# Mutating a minibinder against a phage tail protein

The target is a phage tail protein, or possibly one domain of it: MSLPRIMLGGVELVLHSGAPVETLEPLGAGSNVLRMSDGAGVKQTHWTKMQGTISGQGWMPPGLVGLDYSLPLELRSTKVEAIGGVGLVYTLTSTPRPDFAPWGLALVGRDWVPTTCSVTAGVATLAAVAGATQYRVCWLPVFSVFCERPSENQDSSGNTHSWQTTWQEA

The starting binder is a 76-residue minibinder: SRELIERLKEFRSAAGMMRELLAYYEENPEEVPAIYSEDFLQELWDYYEGQPGGPESFLLFFNMVQDDLAAWLASQ

Predicted structure:
Amino acid sequence: MSLPRIMLGGVELVLHSGAPVETLEPLGAGSNVLRMSDGAGVKQTHWTKMQGTISGQGWMPPGLVGLDYSLPLELRSTKVEAIGGVGLVYTLTSTPRPDFAPWGLALVGRDWVPTTCSVTAGVATLAAVAGATQYRVCWLPVFSVFCERPSENQDSSGNTHSWQTTWQEA
Amino acid sequence: SRELIERLKEFRSAAGMMRELLAYYEENPEEVPAIYSEDFLQELWDYYEGQPGGPESFLLFFNMVQDDLAAWLASQ
């Protein structure tokens, strides 16, 4: 099995001058909090979507220059998402990338030990582990994203080159 | 560096690997950029892929390293 790489629009980001850095965070416009007359809050969620950045050191990969940024692109991320609790069944908050299966962990004492994880229709089911006090499901996500061609920066001496793009889930 | 790779291989968990990496940084501050090289990451992957649960532990470790690098870069 090969090491999972960041992949944008089918272009695999190889690490010749350093690992690309990813961030992953909620896109904030899909929910709000209403205040009742007694000050109690009620949260409304209309949608949940993600956003993030990808950045790298060195010259931008040639394949990224050729992508069609007017269309949604597939982003296969290497940021691990996790969900956990005391139960065995979890609804995943994003789609796992097709090239690396989700995995399960069980907390036994102070140790996280592997447990089997099966996913069907976005729902993960973990095998119970004797003595476990909590569980986690982990996965590498895939998104359909909008982004722009990465911006490039070069320091005033021309010795350092970097590139960056931000993305939002379509 | 070969020394760091061999030290990390003694650990099976992402937390243990990260702790050992941080100890190595304190001992060898001049080598920090090398741990993000393709050859370094690929060699660790090749070792952990052969272990039960190894790929998953490596991916959790690598996520911690990326987060640490991002924080370090932001502080420069």
């Amino acid at each position: 099995m090969s090491l999972p790489r960041i992949m944008l629009g089918g272009v695999e980001l190889v690490l010749h001058s350093g690992a690309p850095v990813e961030t992953l965070e909620p896109l904030g416009a899909g929910s709000n909090v209403l205040r009742m007359s007694d000050g109690a809050g009620v949260k409304q969620t209309h949608w949940t979507k993600m956003q993030g950045t990808i950045s790298g050191q060195g010259w931008m990969p040639p394949g990224l220059v050729g992508l069609d940024y007017s269309l949604p692109l597939e982003l296969r991320s290497t940021k691990v998402e996790a969900i956990g609790g005391v139960g065995l069944v979890y609804t995943l908050t994003s789609t796992p990338r097709p090239d690396f299966a989700p995995w399960g962990l069980a907390l036994v004492g102070r140790d996280w030990v592997p447990t089997t994880c099966s996913v069907t229709a976005g729902v993960a089911t973990l095998a119970a582990v004797a003595g476990a006090t909590q569980y986690r499901v982990c996965w590498l996500p895939v998104f359909s994203v909008f982004c722009e061609r990465p911006s490039e920066n070069q320091d005033s001496s021309g010795n350092t080159h970097s590139w960056q793009t931000t993305w939002q889930e379509a | 560096s070969r020394e760091l790779i061999e030290r990390l291989k003694e650990f099976r968990s992402a937390a243990g690997m990260m702790r050992e990496l941080l100890a190595y940084y304190e001992e060898n501050p001049e080598e920090v950029p090398a741990i993000y090289s393709e050859d370094f990451l690929q060699e660790l992957w090749d070792y952990y892929e052969g272990q039960p649960g190894g790929p998953e532990s490596f991916l959790l470790f690598f996520n911690m390293v990326q987060d640490d690098l991002a924080a370090w870069l932001a502080s420069q």

All the structures and binding outcomes here are computed, and none has been measured.

Trial 1. The model suggests that L59R leaves affinity for the target far lower than before. In the starting design, which is our first parent, L59 sits in helix 5 and rests against the target's P4 and F100. With arginine there, no reliable bound structure emerges. A long, charged side chain is probably a poor match for these nonpolar rings.

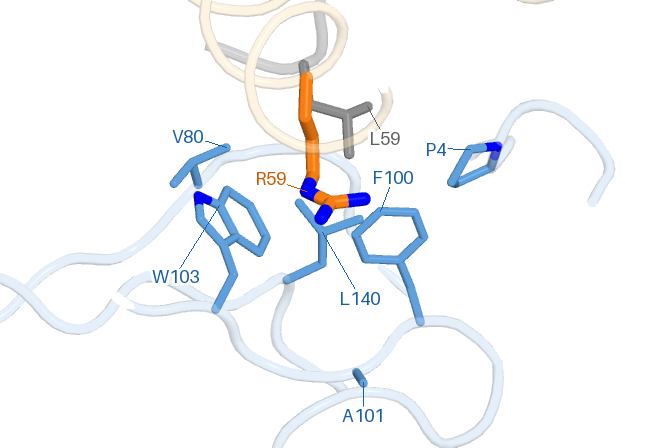
L59R overlaid on the parent's pose near the target's P4, F100 and W103, with the old side chain in gray, the new one in orange and target residues in blue. Only one of the repeated predictions is pictured each time, with dashes for its possible hydrogen bonds; the text follows the consensus of the predictions, so the two can differ.

Trial 2. The P55Q+F62R variant's engagement with the target likely intensifies. Both positions are in helix 5. P55 lay against the target's F100, whereas glutamine only grazes its M1. At 62, phenylalanine's contact with the target's A19 gives way to a hydrogen bond from arginine to the backbone of its P4. That bond may outweigh the contacts that binder residues E49 and F58 lose, though neither mutation is tested alone. This variant becomes the parent.

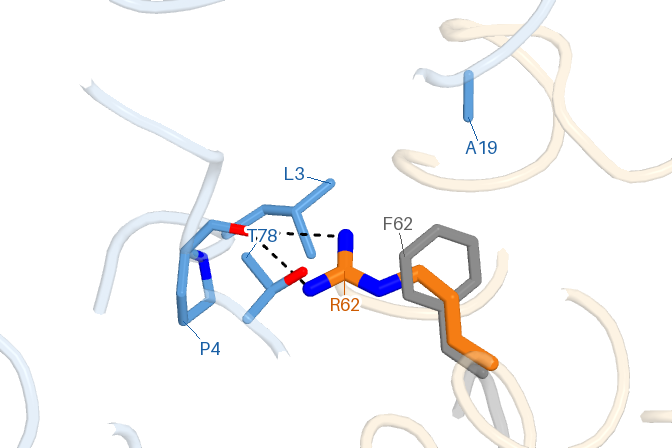
F62R beside the target's L3, P4, A19 and T78.

Trial 3. If Q55R is applied to the binder, binding is predicted to go down. Arginine leans more fully on the target's M1, and the binder's E49 and F58 recover their contacts with M1 and L3. The interface looks richer, so the contacts don't explain the drop. Q55 stays.

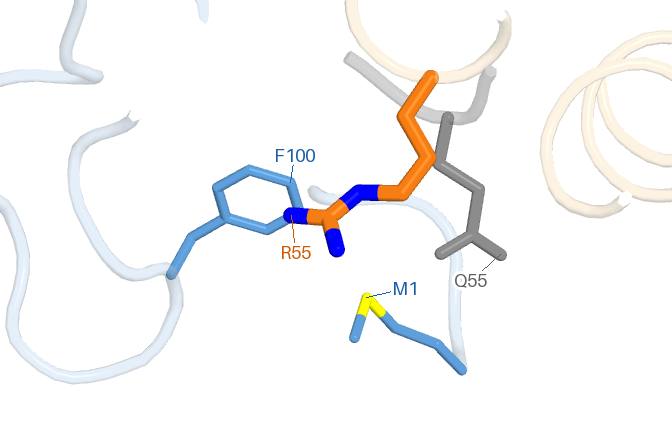
Q55R with the target's M1 and F100.

Trial 4. The model suggests that L60M+N63Y leaves affinity much lower, and it cannot place the variant with confidence. In the parent's helix 5, L60 touches the target's V80, while N63 hydrogen-bonds to the backbone of its T78 and V80. A bulky tyrosine may not fit so close to that loop, but the methionine could share the blame.

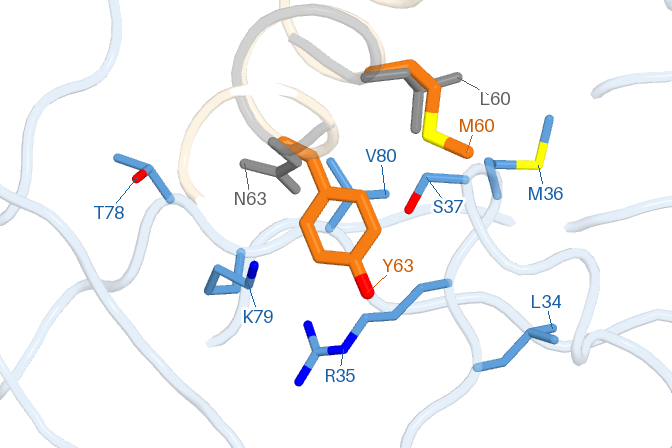
L60M+N63Y overlaid on the parent's pose near the target's T78, K79 and V80.

Trial 5. The Y36W+L41I variant's engagement likely remains steady. Binder loop residue 36 keeps its hydrogen bond to the target's A19, as befits a bond between two backbones, but stops touching G18. In helix 4, isoleucine at 41 sits closer to the target's L3 and A19 than leucine did. Elsewhere, the binder gains a hydrogen bond through E49 and loses the one through R62. These shifts may cancel out, and the parent is kept.

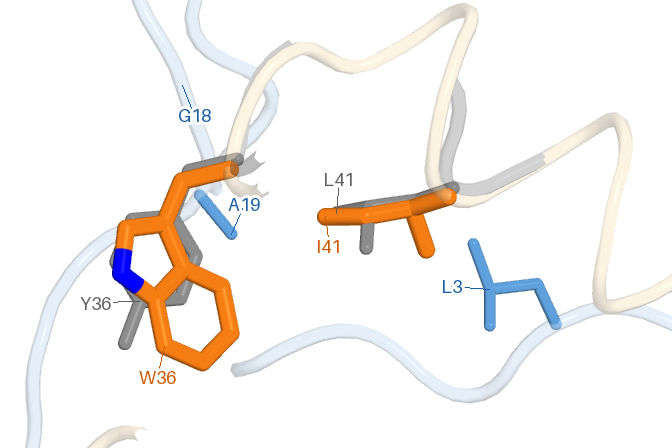
Y36W+L41I next to the target's L3, G18 and A19.

Trial 6. With N63S applied to the binder, binding is expected to go up. Serine gives up asparagine's hydrogen bond to the target's T78 backbone, keeps the one to V80, and nestles against K79 and V80. About a turn along helix 5, the binder's Q66 now hydrogen-bonds to the target's T78 and E22 backbone and touches K79. The smaller polar side chain plausibly lets the helix settle against this loop. N63S is carried forward.

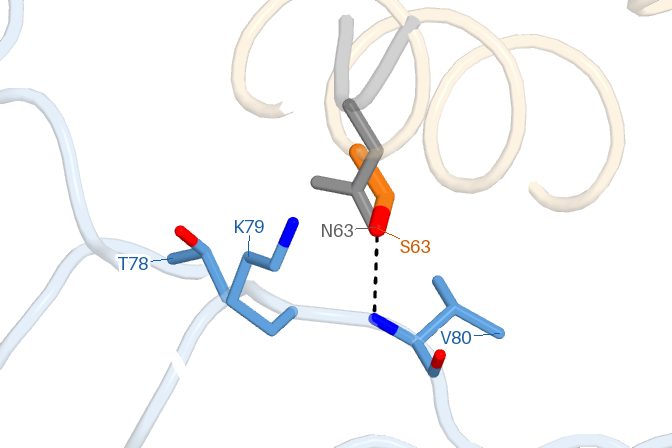
N63S against the target's T78, K79 and V80.

Trial 7. According to the model, A15G leaves affinity about where it was. Position 15 is in helix 2, and neither residue makes lasting contact with the target. A hydrogen bond appears between the binder's S63 backbone and the target's K79, with no evident benefit. The parent keeps its alanine.

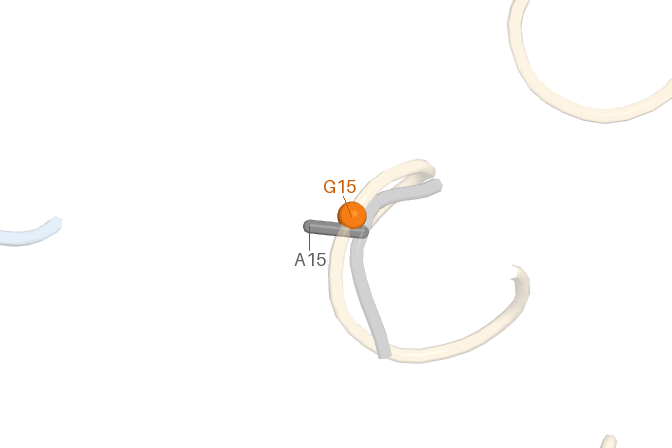
A15G, with no target residue close enough to draw.

Trial 8. The E56P variant's engagement likely fades sharply. E56, early in helix 5, lies against the target's F100 and W103, and the proline variant has no dependable bound structure. Proline lacks both glutamate's reach and a backbone NH, so it may forfeit that packing or distort the helix.

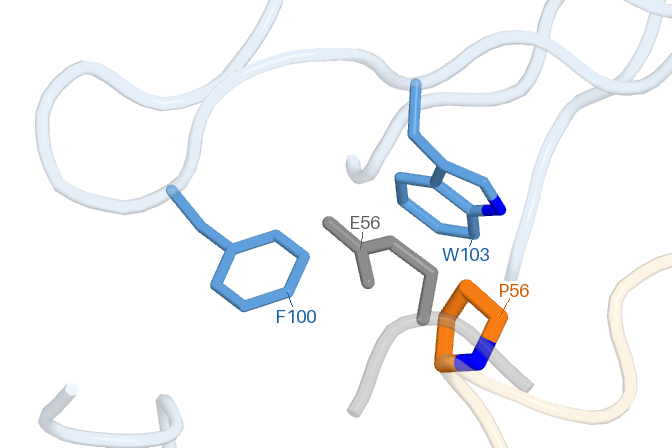
E56P near the target's F100 and W103.

Trial 9. If P52Y is applied, predicted binding goes down steeply. P52 lies in the loop leading into helix 5 and only brushes the target's P114. The model finds no convincing placement for the tyrosine variant. Proline's rigidity may shape this loop, or the larger ring may simply lack room.

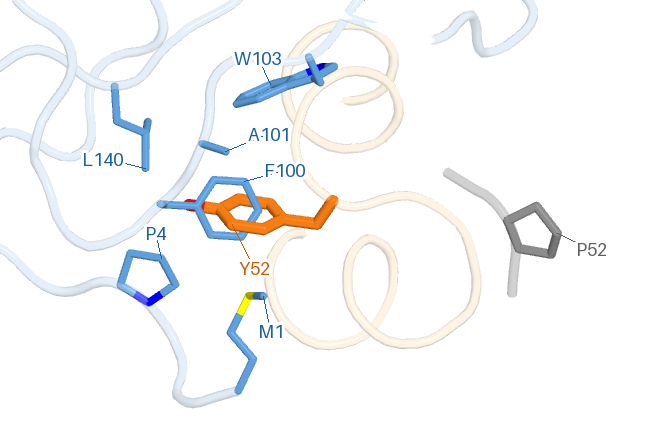
P52Y overlaid on the parent's pose near the target's M1, P4, F100 and W103.

Trial 10. The model suggests that L59I+Q66A leaves affinity far below the parent's. Isoleucine still meets the target's P4 and F100, but trades W103 for L140. Alanine is too short to reach the target and cannot make glutamine's hydrogen bonds to E22 and T78. Losing those bonds is a plausible cause, although the altered packing at 59 may also matter. New contacts from the binder's E49, Q55 and F58 evidently don't compensate.

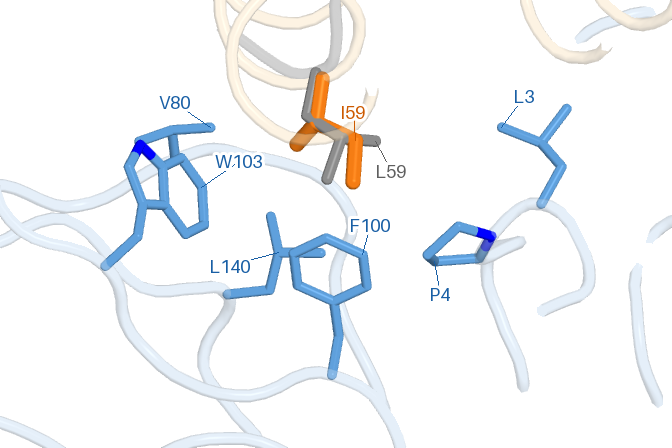
L59I among the target's P4, F100, W103 and L140.

Trial 11. The E56K+L60N variant's engagement likely weakens a great deal. Lysine lies on the target's F100 and W103 as glutamate did, but reverses the charge. Asparagine abandons leucine's nonpolar contact with the target's V80 and hydrogen-bonds to W103 instead. The binder's R62 also lets go of P4 and T78. Either the charge reversal or the loss of hydrophobic packing could be responsible.

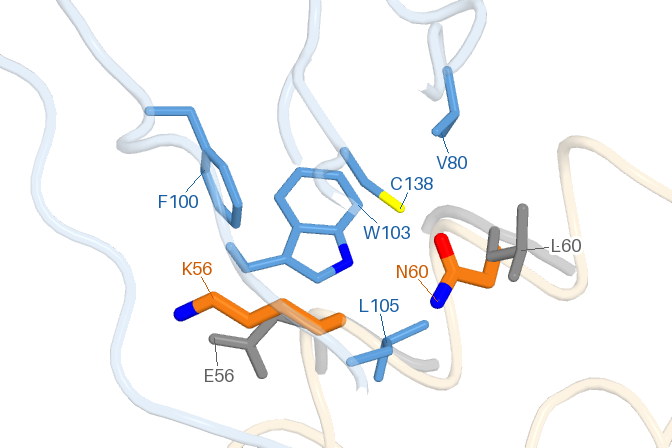
E56K+L60N with the target's V80, F100 and W103.

Trial 12. Apply E56F and binding is predicted to fall a long way. An aromatic ring might seem ideal beside the target's F100 and W103, and it does touch both. Farther along the helix, however, the binder's S63 loses K79, and Q66 switches its hydrogen bond from the target's E22 backbone to that of P20. Every variant that replaces E56 fares badly, which hints that glutamate's charge or shape matters in a way the contacts don't reveal.

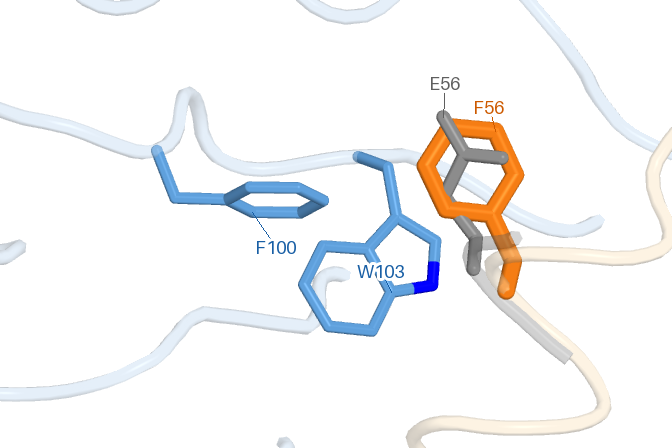
E56F beside the target's F100 and W103.

Trial 13. The model suggests that L21F+L60V leaves affinity higher than before. Position 21, in helix 2, stays clear of the target, so any effect there is presumably indirect. Valine at 60 preserves the nonpolar contact with the target's V80 using a smaller side chain. The S63 backbone bond to K79 appears again, but it brought no gain in trial 7, so the contacts leave the improvement largely unexplained. Both mutations pass into the new parent.

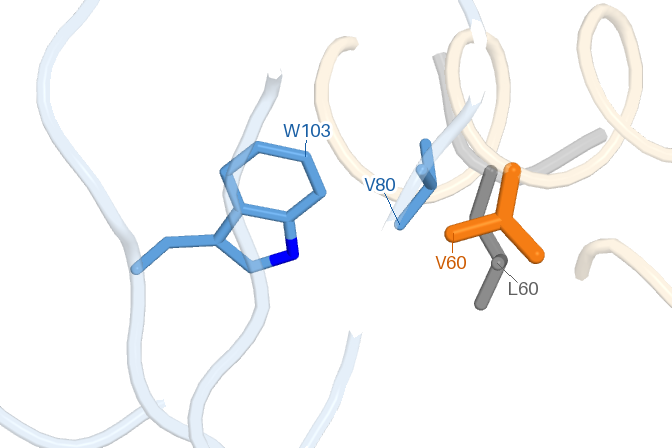
L60V next to the target's V80 and W103.

Trial 14. The W45M variant's engagement likely fades. From helix 4, tryptophan spreads across the target's M1, S2, L3, P4 and F100 and hydrogen-bonds to the M1 backbone. Methionine reaches only L3. It offers neither a broad flat surface nor a ring NH, which probably accounts for the decline.

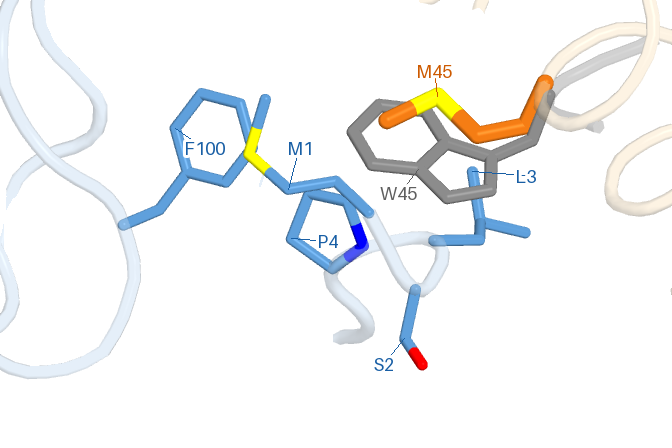
W45M with the target's M1, S2, L3, P4 and F100.

Trial 15. If Y36H+D67E is applied, binding is expected to go down. Histidine retains the backbone bond to the target's A19 and picks up G18, but loses tyrosine's contact with V21. In helix 5, D67 formed a salt bridge with the target's K79, which the longer glutamate hardly reaches despite carrying the same charge. The binder's Q66 also loses its bond to E22. Either mutation could be behind the drop, and neither is kept.

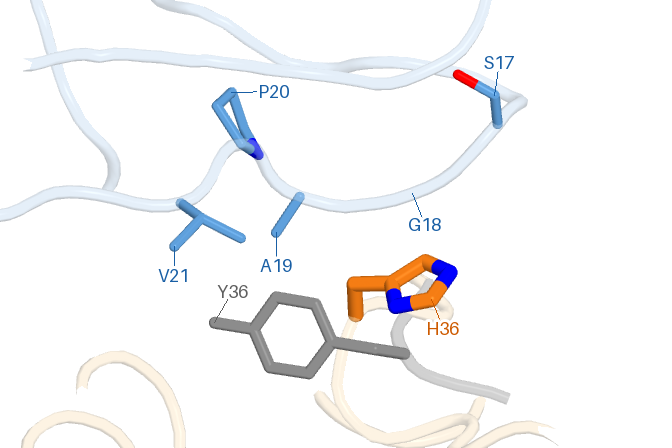
Y36H near the target's G18, A19 and V21.

The best design comes from trial 13 and carries L21F+P55Q+L60V+F62R+N63S. It is predicted to bind far better than the start, with a confidently modelled interface.

Its sequence is: SRELIERLKEFRSAAGMMREFLAYYEENPEEVPAIYSEDFLQELWDYYEGQPGGQESFLVFRSMVQDDLAAWLASQ

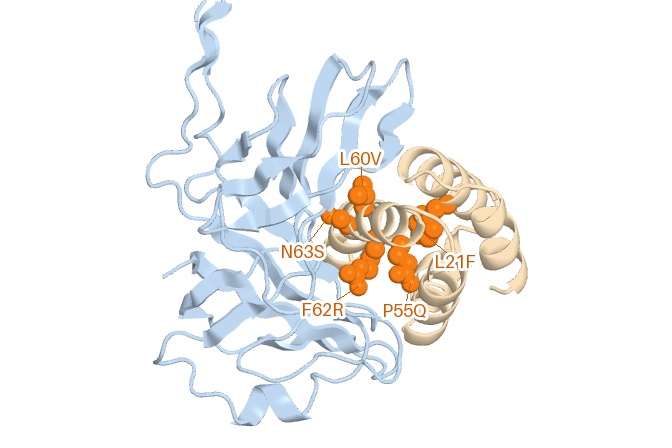
The final complex, with the target in pale blue, the binder in pale orange and the side chains that differ from the start as orange spheres.

So what does this target want? At its N-terminus and the nearby F100 and W103, the predictions favor a broad tryptophan at binder position 45, a nonpolar leucine at 59 and glutamate at 56. Along the target's T78 to V80 loop, they favor a small, polar serine at 63. The best design also has a compact hydrophobic residue at 60, hydrogen-bonding arginine and glutamine at 62 and 66, and aspartate at 67 to pair with K79, though these are only tested alongside other mutations.

Completing the modelled interface, the binder's Y36 holds the target's A19 backbone and joins L69 and L73 on V21, while E38 and Q42 engage the target's R5. Of these, only position 36 is ever varied.

The predictions argue against arginine at 55 or 59, tyrosine at 52, methionine at 45 and replacing E56. Less certainly, they discourage bulk at 63 and shortening Q66. Extra contacts alone are a poor guide, since several variants gain them and are still predicted to bind more weakly.